Reshaping a minibinder against Vibrio RfaH

The surface that this binder covered on RfaH, a transcription and translation regulator from Vibrio, was made up of one face of a helix and the strands and loops beside it. Methionine, valine, isoleucine and phenylalanine side chains formed a greasy patch there, with charged and polar residues around the edge. The binder was a 68-residue helical miniprotein that laid its first and third helices against this surface. Every structure described here was computed, and every gain, loss or tie was a computed estimate rather than a measurement.

Target sequence: MKRWFLIYCKRHEQKRAYQNLTNQKVECFYPKILVSSFSDGKAKKSEVPICPSYMFVRFDDEHGKMFSAIRSTRGVVDFIRFGSYPKEVPAALILALKSICSHEGASIEGENEGLEKHSLYSYCDKLGTIVKENNVEHREMMFVRMLSESRC

Starting binder: DDEDDDDEYYSDEDIRYLFRRVLRAIINGDPDDDDFEDGLRILRRAARDNPEFRRMFEELLEIYRSIQ

Backbone model:
């Protein structure tokens, strides 16, 4: 069964990690959001990662070797853990992230089939607060806290 | 008032960098115990004088508690 996890990448090597993991057939997701700022009295929008250097990966560890293989991939530092084992990211959280990062109007209705809608809406609410935080370090902490409290 | 009066100045950017380092030590599982404890002490002091750092420090402690 494929499950989602979060990894931390080496500084400036997220693209390398993405390419290497994709070559190993690991599904990767690096969420970005549009943020508005003012420059010279004019509003600007730019696309920024919600959590720089963090990337979601999906794989099946049926034979117990994928964690080691991913951890040893060039550009990857390690999995995010709250204790001894990598933290599994709930599918509802991934779906919530995709819904807030889709600025192209892509539908996710088919992807949420079989998921508890209450969990999806709860993550969407938390993410709505997180993306409003302009300080990247504070946003990272808010996101990590949400992950630490999540349940699959 | 038994805190050490550390005269060393930490800029806001130094404090933000330290938050990131301490957070990564918690979630990547490779802290030096002395450096980790020193980091928490510095961040706690910064939190006394800055409301945003106080909120960030409370978030950090909740994360740390989740692994206890």
């Amino acid at each position: 069964m494929k499950r989602w996890f979060l990894i931390y990448c080496k500084r400036h090597e997220q693209k390398r990690a993405y390419q290497n993991l994709t070559n190993q057939k690991v599904e990767c997701f690096y969420p970005k959001i549009l943020v508005s700022s003012f420059s010279d009295g004019k509003a600007k929008k730019s696309e920024v990662p919600i959590c720089p250097s963090y990337m979601f990966v999906r794989f099946d560890d049926e034979h117990g070797k994928m964690f080691s293989a991913i951890r040893s991939t060039r550009g990857v530092v390690d999995f995010i853990r709250f204790g001894s084992y990598p933290k599994e990211v709930p599918a509802a959280l991934i779906l919530a992230l995709k819904s807030i990062c889709s600025h192209e109007g892509a539908s996710i209705e088919g992807e949420n089939e079989g998921l508890e809608k209450h969990s999806l809406y709860s993550y969407c609410d938390k993410l709505g607060t997180i993306v409003k935080e302009n300080n990247v370090e504070h946003r990272e902490m808010m996101f990590v806290r949400m992950l630490s409290e999540s349940r699959c | 008032d038994d805190e050490d009066d550390d005269d060393e100045y930490y800029s806001d950017e130094d404090i933000r960098y330290l938050f990131r380092r301490v957070l990564r030590a918690i979630i990547n599982g490779d802290p030096d115990d002395d450096d980790f404890e020193d980091g928490l002490r510095i961040l706690r002091r910064a939190a006394r004088d800055n409301p945003e750092f106080r909120r960030m420090f409370e978030e950090l402690l909740e994360i740390y508690r989740s692994i206890q």

At the start, the binder's Phe19, Leu23, Ile27, Met56, Leu60, Ile63 and Ile67 covered the patch around the target's Ile80, Phe82, Met141 and Val144. A script chose substitutions in the binder, and each mutant was made from the running best and compared with it.

The first mutant combined Phe19 to Tyr with Glu52 to Phe. Predicted binding was reduced, and the starting design stayed. Phe19 had rested on the target's Met141, while Glu52 had sat near the like charge of the target's Glu133. The mutant could not be placed reliably, so its contacts are unknown. A hydroxyl added to the greasy patch or a ring at the polar edge could each have been costly.

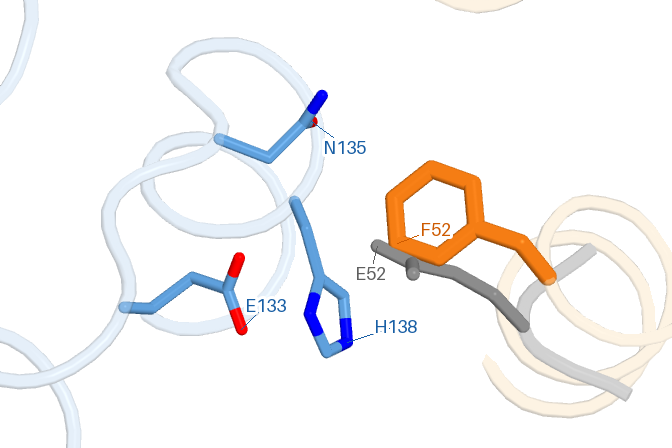
Glu52 to Phe near the target's Glu133, Asn135 and His138, with the old side chain in gray, the new one in orange and target residues in blue. Only one of the repeated predictions is pictured each time, with dashes for its possible hydrogen bonds; the text follows the consensus of the predictions, so the two can differ.

Tyr17 to Glu, in the first helix, improved predicted binding and became the running best. Neither side chain made a lasting contact with the target. Elsewhere, the binder's Leu23 lost touch with the target's Met141, and its Ile27 with the target's Tyr54. The contacts do not explain the gain.

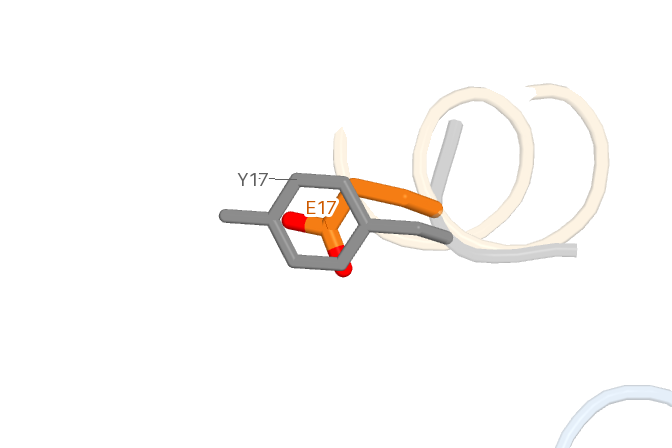
Tyr17 to Glu, with no target residue near enough to draw.

Gly39 to Tyr with Glu59 to Asp was inferior by the score and was dropped. Position 39, in the second helix, stayed clear of the target. In the third helix, Glu59 had lain against the target's Met142 and formed a salt bridge with its Arg145. Asp kept the bridge but leaned on Met141 and Arg145 instead of Met142. The shorter acid may have fitted less well, though the tyrosine could also have disturbed the binder's fold.

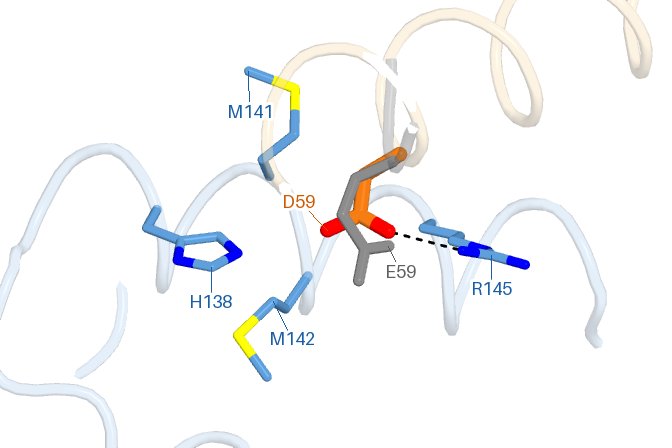
Glu59 to Asp beside the target's His138, Met141, Met142 and Arg145.

With Leu23 to Met and Arg55 to Gly, predicted binding was reduced, and neither was kept. Leu23 had pressed against the target's Glu140 and Val144, whereas Met reached Met141 instead. Arg55 had rested on the target's His138, which Gly only grazed. The binder's Ser66 gained a hydrogen bond to the target's Ser148, apparently too little to compensate. Glycine also tends to weaken helices, so either substitution could have contributed.

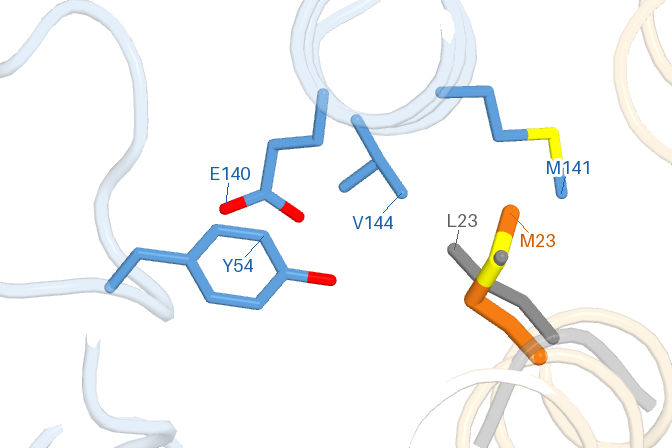
Leu23 to Met among the target's Tyr54, Glu140, Met141 and Val144.

Next came Ile27 to Val and Asn28 to Arg, at the end of the first helix. This mutant was superior by the score, and both were carried forward. Val preserved what Ile had done, nestling against the target's Ile80 and Phe82 and making a backbone hydrogen bond with its Arg81. Asn28 had hydrogen bonded to the target's Phe79 backbone and, through its own backbone, to Arg81. Arg instead formed a salt bridge with the target's Asp78. That charge pair is a plausible source of the gain, although it was not tested alone.

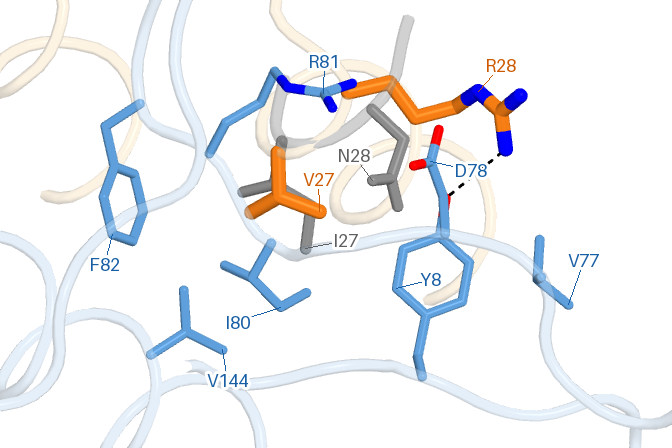
Ile27 to Val and Asn28 to Arg, with target residues including Val77, Asp78, Ile80, Arg81 and Phe82.

Ser66 to Arg left predicted binding essentially unchanged and was not adopted. Near the end of the third helix, Ser had only brushed the target's Ser148, while Arg lay against both Ser148 and Glu149. Extra contact at this edge seemed to be worth little.

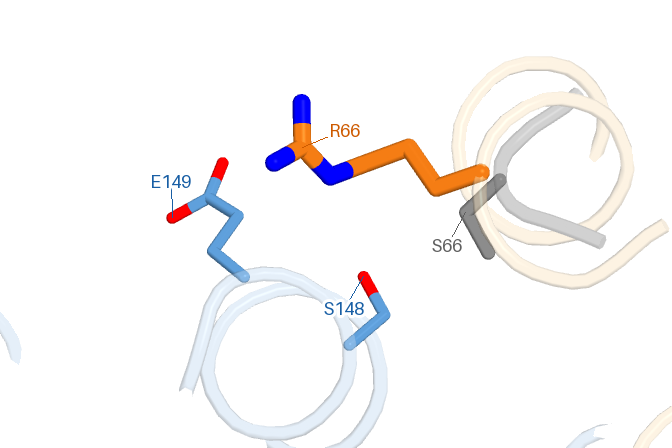
Ser66 to Arg next to the target's Ser148 and Glu149.

Pro51 to Glu, Glu52 to Arg and Glu62 to Val together improved predicted binding, giving a new running best. Position 51 did not engage the target in either form. Glu52 had hardly reached the target's Asn135, but Arg lay along it, formed a salt bridge with Glu133 and hydrogen bonded to His138. Val62 kept the old contact with the target's Arg145 and added Glu149. Elsewhere, the binder's Arg16 gained a salt bridge to the target's Glu137, and Glu59 picked up a contact with the target's Met141 as Met56 and Ile63 lost theirs. Turning an acid into a base beside Glu133 makes chemical sense, but the credit belongs to the trio.

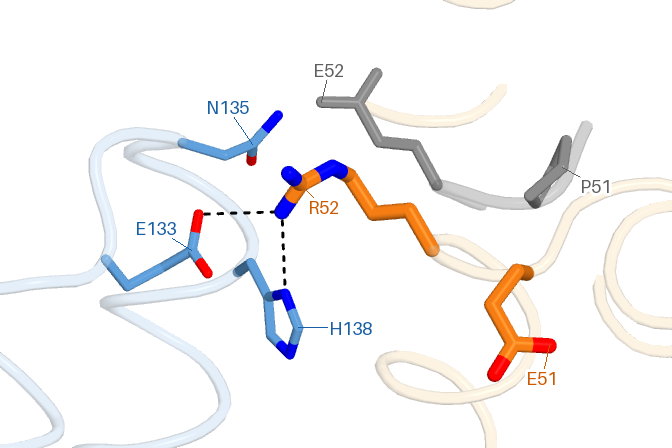
Glu52 to Arg and Pro51 to Glu near the target's Glu133, Asn135 and His138.

A mutant carrying Leu23 to Met, Glu59 to Ser and Ser66 to Asn was far inferior by the score and was discarded. Leu23 now spanned the target's Glu140, Met141 and Val144, and Met held only Val144. Ser59 traded the salt bridge with the target's Arg145 for a hydrogen bond and gave up Met141 and Met142. Asn66 gained a hydrogen bond to the target's Ser148, and the binder's Met56 returned to Met141. However, the binder's Ile63 left the target's Phe82, and Arg28 lost a backbone hydrogen bond to the target's Arg81. Thinner coverage of the central patch probably outweighed the additions.

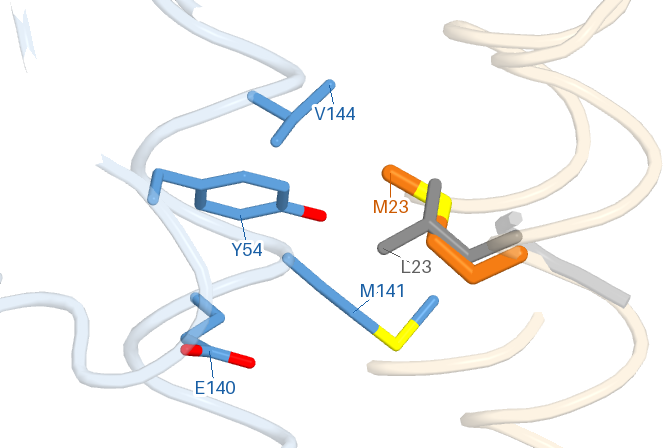
Leu23 to Met, shown with the target's Tyr54, Glu140, Met141 and Val144.

Predicted binding was improved by Arg16 to Leu with Ile67 to Ala, and the pair joined the running best. Leu16 still lay against the target's Glu137, though it could not keep the salt bridge. Ala67 held on to the target's Phe82 and let go of Gly83, while the binder's Ile63 regained the target's Met141. Both new residues favor helices, and the interface may have settled better, but the contacts offer no clear explanation.

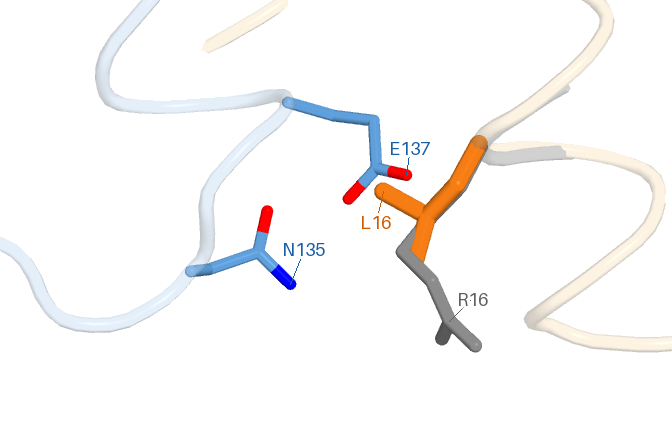
Arg16 to Leu by the target's Asn135 and Glu137.

For Glu17 to Asp with Ile26 to Val, predicted binding was about the same, so the running best stood. Position 17 remained away from the target, and position 26 skimmed the target's Arg81 in both forms. These conservative changes left the contacts as they were.

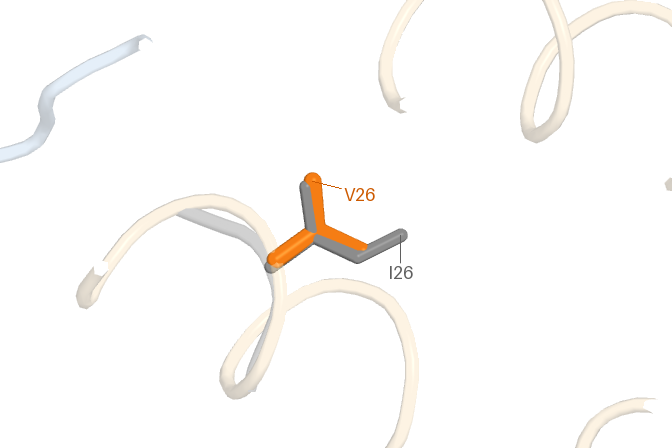
Ile26 to Val, with no target residue close enough to be shown.

Arg20 to Gln with Ala67 to Ile was roughly level by the score and was not kept. Arg20 had only fleeting contact with the target's Tyr8, Glu137 and Glu140, and Gln settled against Glu137. The restored Ile67 touched the target's Phe82 as Ala had, while the binder's Ile63 slipped off the target's Met141. Unless the two effects cancelled, position 67 could take either Ala or Ile.

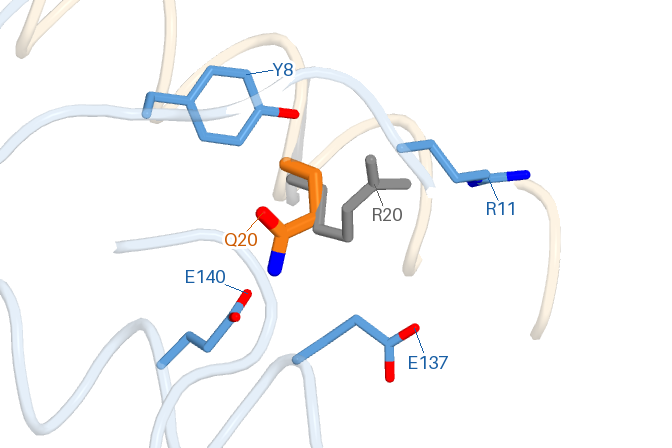
Arg20 to Gln near the target's Tyr8, Arg11, Glu137 and Glu140.

Met56 to Glu with Ala67 to Leu sharply reduced predicted binding and was rejected. Met56 had lain across the target's Glu137 and His138, and Ala67 against its Phe82. The mutant had no trustworthy placement from which to read new contacts. An acid beside Glu137, in place of a fitted methionine, is a reasonable suspect, but Leu67 cannot be cleared.

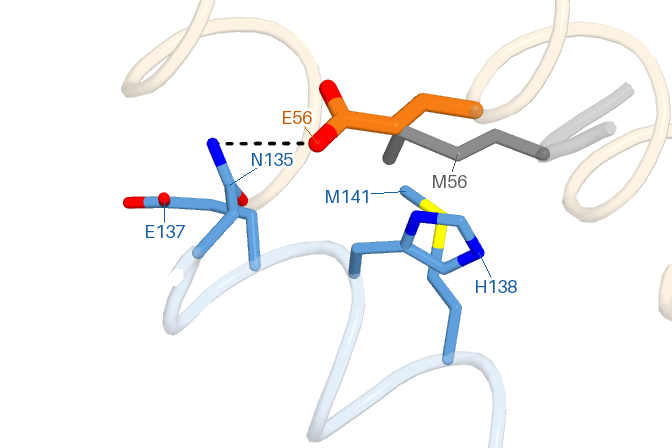
Met56 to Glu facing the target's Asn135, Glu137, His138 and Met141.

Phe19 to Pro, Arg52 to His and Ala67 to Glu made a mutant that was far inferior by the score, and it was set aside. Its position on the target was uncertain. Proline tends to break a helix, and here it replaced a ring that had rested on the target's Met141. His is shorter than Arg and mostly uncharged, so it is a weaker partner for the target's Glu133. Glu67 put a charge where Ala had met the target's Phe82. Any of these could have mattered.

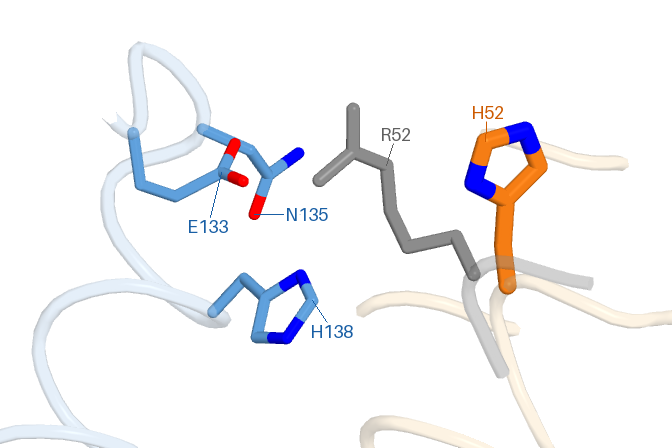
Arg52 to His, laid onto the earlier design's pose, with the target's Glu133, Asn135 and His138.

Under Leu23 to Tyr, Asn50 to Ser and Glu59 to Asp, predicted binding was greatly reduced, and none was retained. Tyr23 kept the target's Met141 and both touched and hydrogen bonded to its Tyr54, but left Glu140 and Val144. Position 50, in a loop, made no lasting contact. Asp59 kept the bridge to the target's Arg145 and hydrogen bonded to His138, while losing Met141 and Met142. The binder's Met56 and Ser66 gained contacts, but Leu16 came off the target's Glu137, and Arg52 off its Glu133 and Asn135. Such scattered changes suggest that the binder had shifted, perhaps to accommodate the ring.

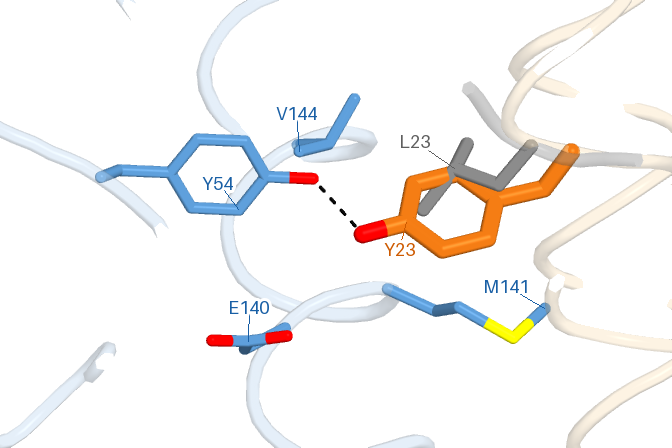
Leu23 to Tyr amid the target's Tyr54, Glu140, Met141 and Val144.

The combination of Ile26 to Thr, Glu59 to Leu and Leu60 to Asn was much inferior by the score and went no further. No dependable bound arrangement emerged. Ile26 had been marginal to the interface, but Leu59 removed the charge paired with the target's Arg145, and Asn60 put a polar amide where Leu had met the target's Met141. Both seem poor chemical matches, though their effects were not separated.

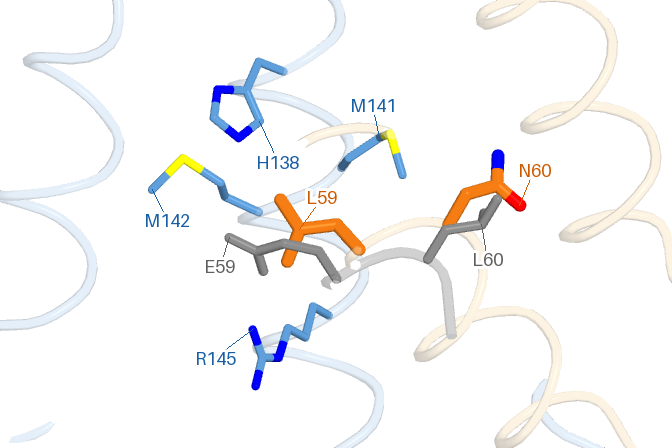
Glu59 to Leu and Leu60 to Asn opposite the target's His138, Met141, Met142 and Arg145.

Asp34 to Arg left predicted binding about unchanged and was not taken up. Neither residue engaged the target from this spot in the second helix, which probably explains why reversing the charge mattered so little.

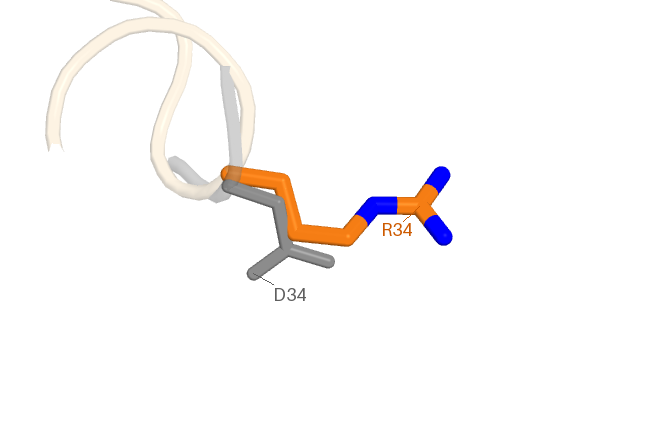
Asp34 to Arg, with no target residue within drawing distance.

With Asp49 to Arg, predicted binding was also essentially unchanged, and the running best stayed. This position, at the far end of the second helix, had no steady partner on the target before or after.

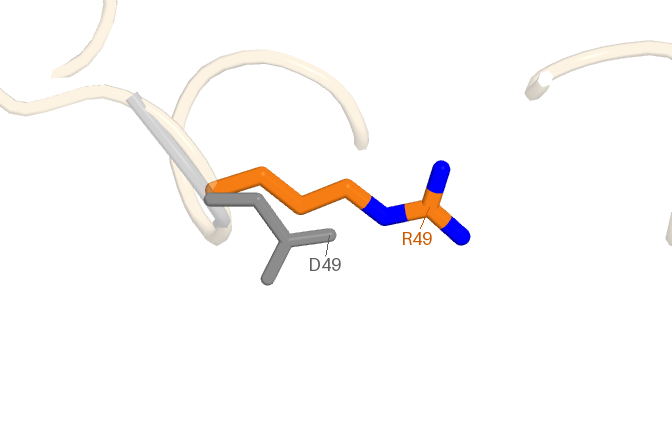
Asp49 to Arg, too far from the target for any of its residues to appear.

Met56 to Leu greatly reduced predicted binding and was not kept. Met had covered the target's Glu137 and His138, while Leu covered His138 and Met141. One helical turn away, the binder's Arg52 lost its hold on the target's Glu133, Asn135 and His138. As the only substitution, Leu56 accounted for the loss. The slim, flexible methionine probably fitted in a way that supported Arg52, and greasiness alone could not replace it.

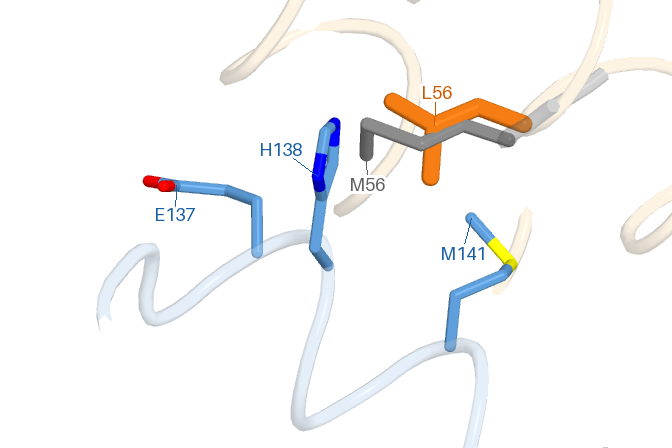
Met56 to Leu against the target's Glu137, His138 and Met141.

The best design overall was the one formed when Arg16 to Leu and Ile67 to Ala were added. It also carried Tyr17 to Glu, Ile27 to Val, Asn28 to Arg, Pro51 to Glu, Glu52 to Arg and Glu62 to Val. It was far superior to the start by the score, and its interface was predicted with confidence.

Final binder: DDEDDDDEYYSDEDILELFRRVLRAIVRGDPDDDDFEDGLRILRRAARDNERFRRMFEELLVIYRSAQ

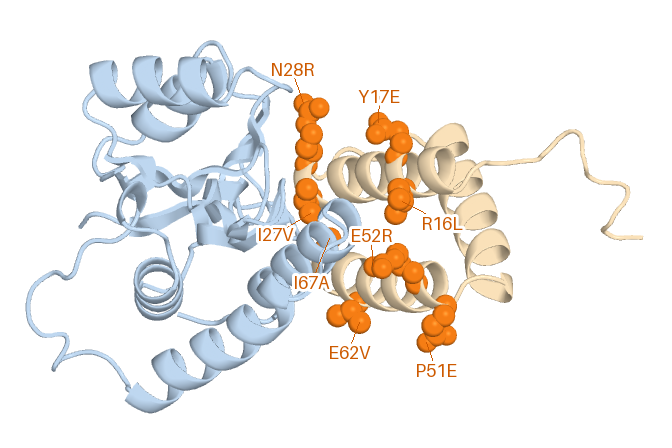
The whole final complex, with the target in pale blue, the binder in pale orange and the side chains that differ from the start as orange spheres.

On this target, the predictions favor a closely fitted hydrophobic center. The binder's Phe19, Leu23, Leu60 and Ile63 gathered around the target's Met141, with Leu23 and Ile63 also covering Val144. Val or Ile at binder position 27 and Ala or Ile at 67 suited the target's Phe82. The clearest single preference was for Met over Leu at position 56, across the target's Glu137 and His138.

Around that center, the predictions favor long side chains of complementary charge. The binder's Arg28 paired with the target's Asp78, Arg52 with Glu133, and Glu59 with Arg145. Its Arg24, never varied, bridged to the target's Glu140 and hydrogen bonded to Tyr8 and Tyr54.

The predictions argue against replacing Leu23 or Glu59, adding polar groups to the center, or putting proline or glycine into the contacting helices, although those changes were only tried in combination. Arginine at binder positions 34, 49 or 66 made no appreciable predicted difference.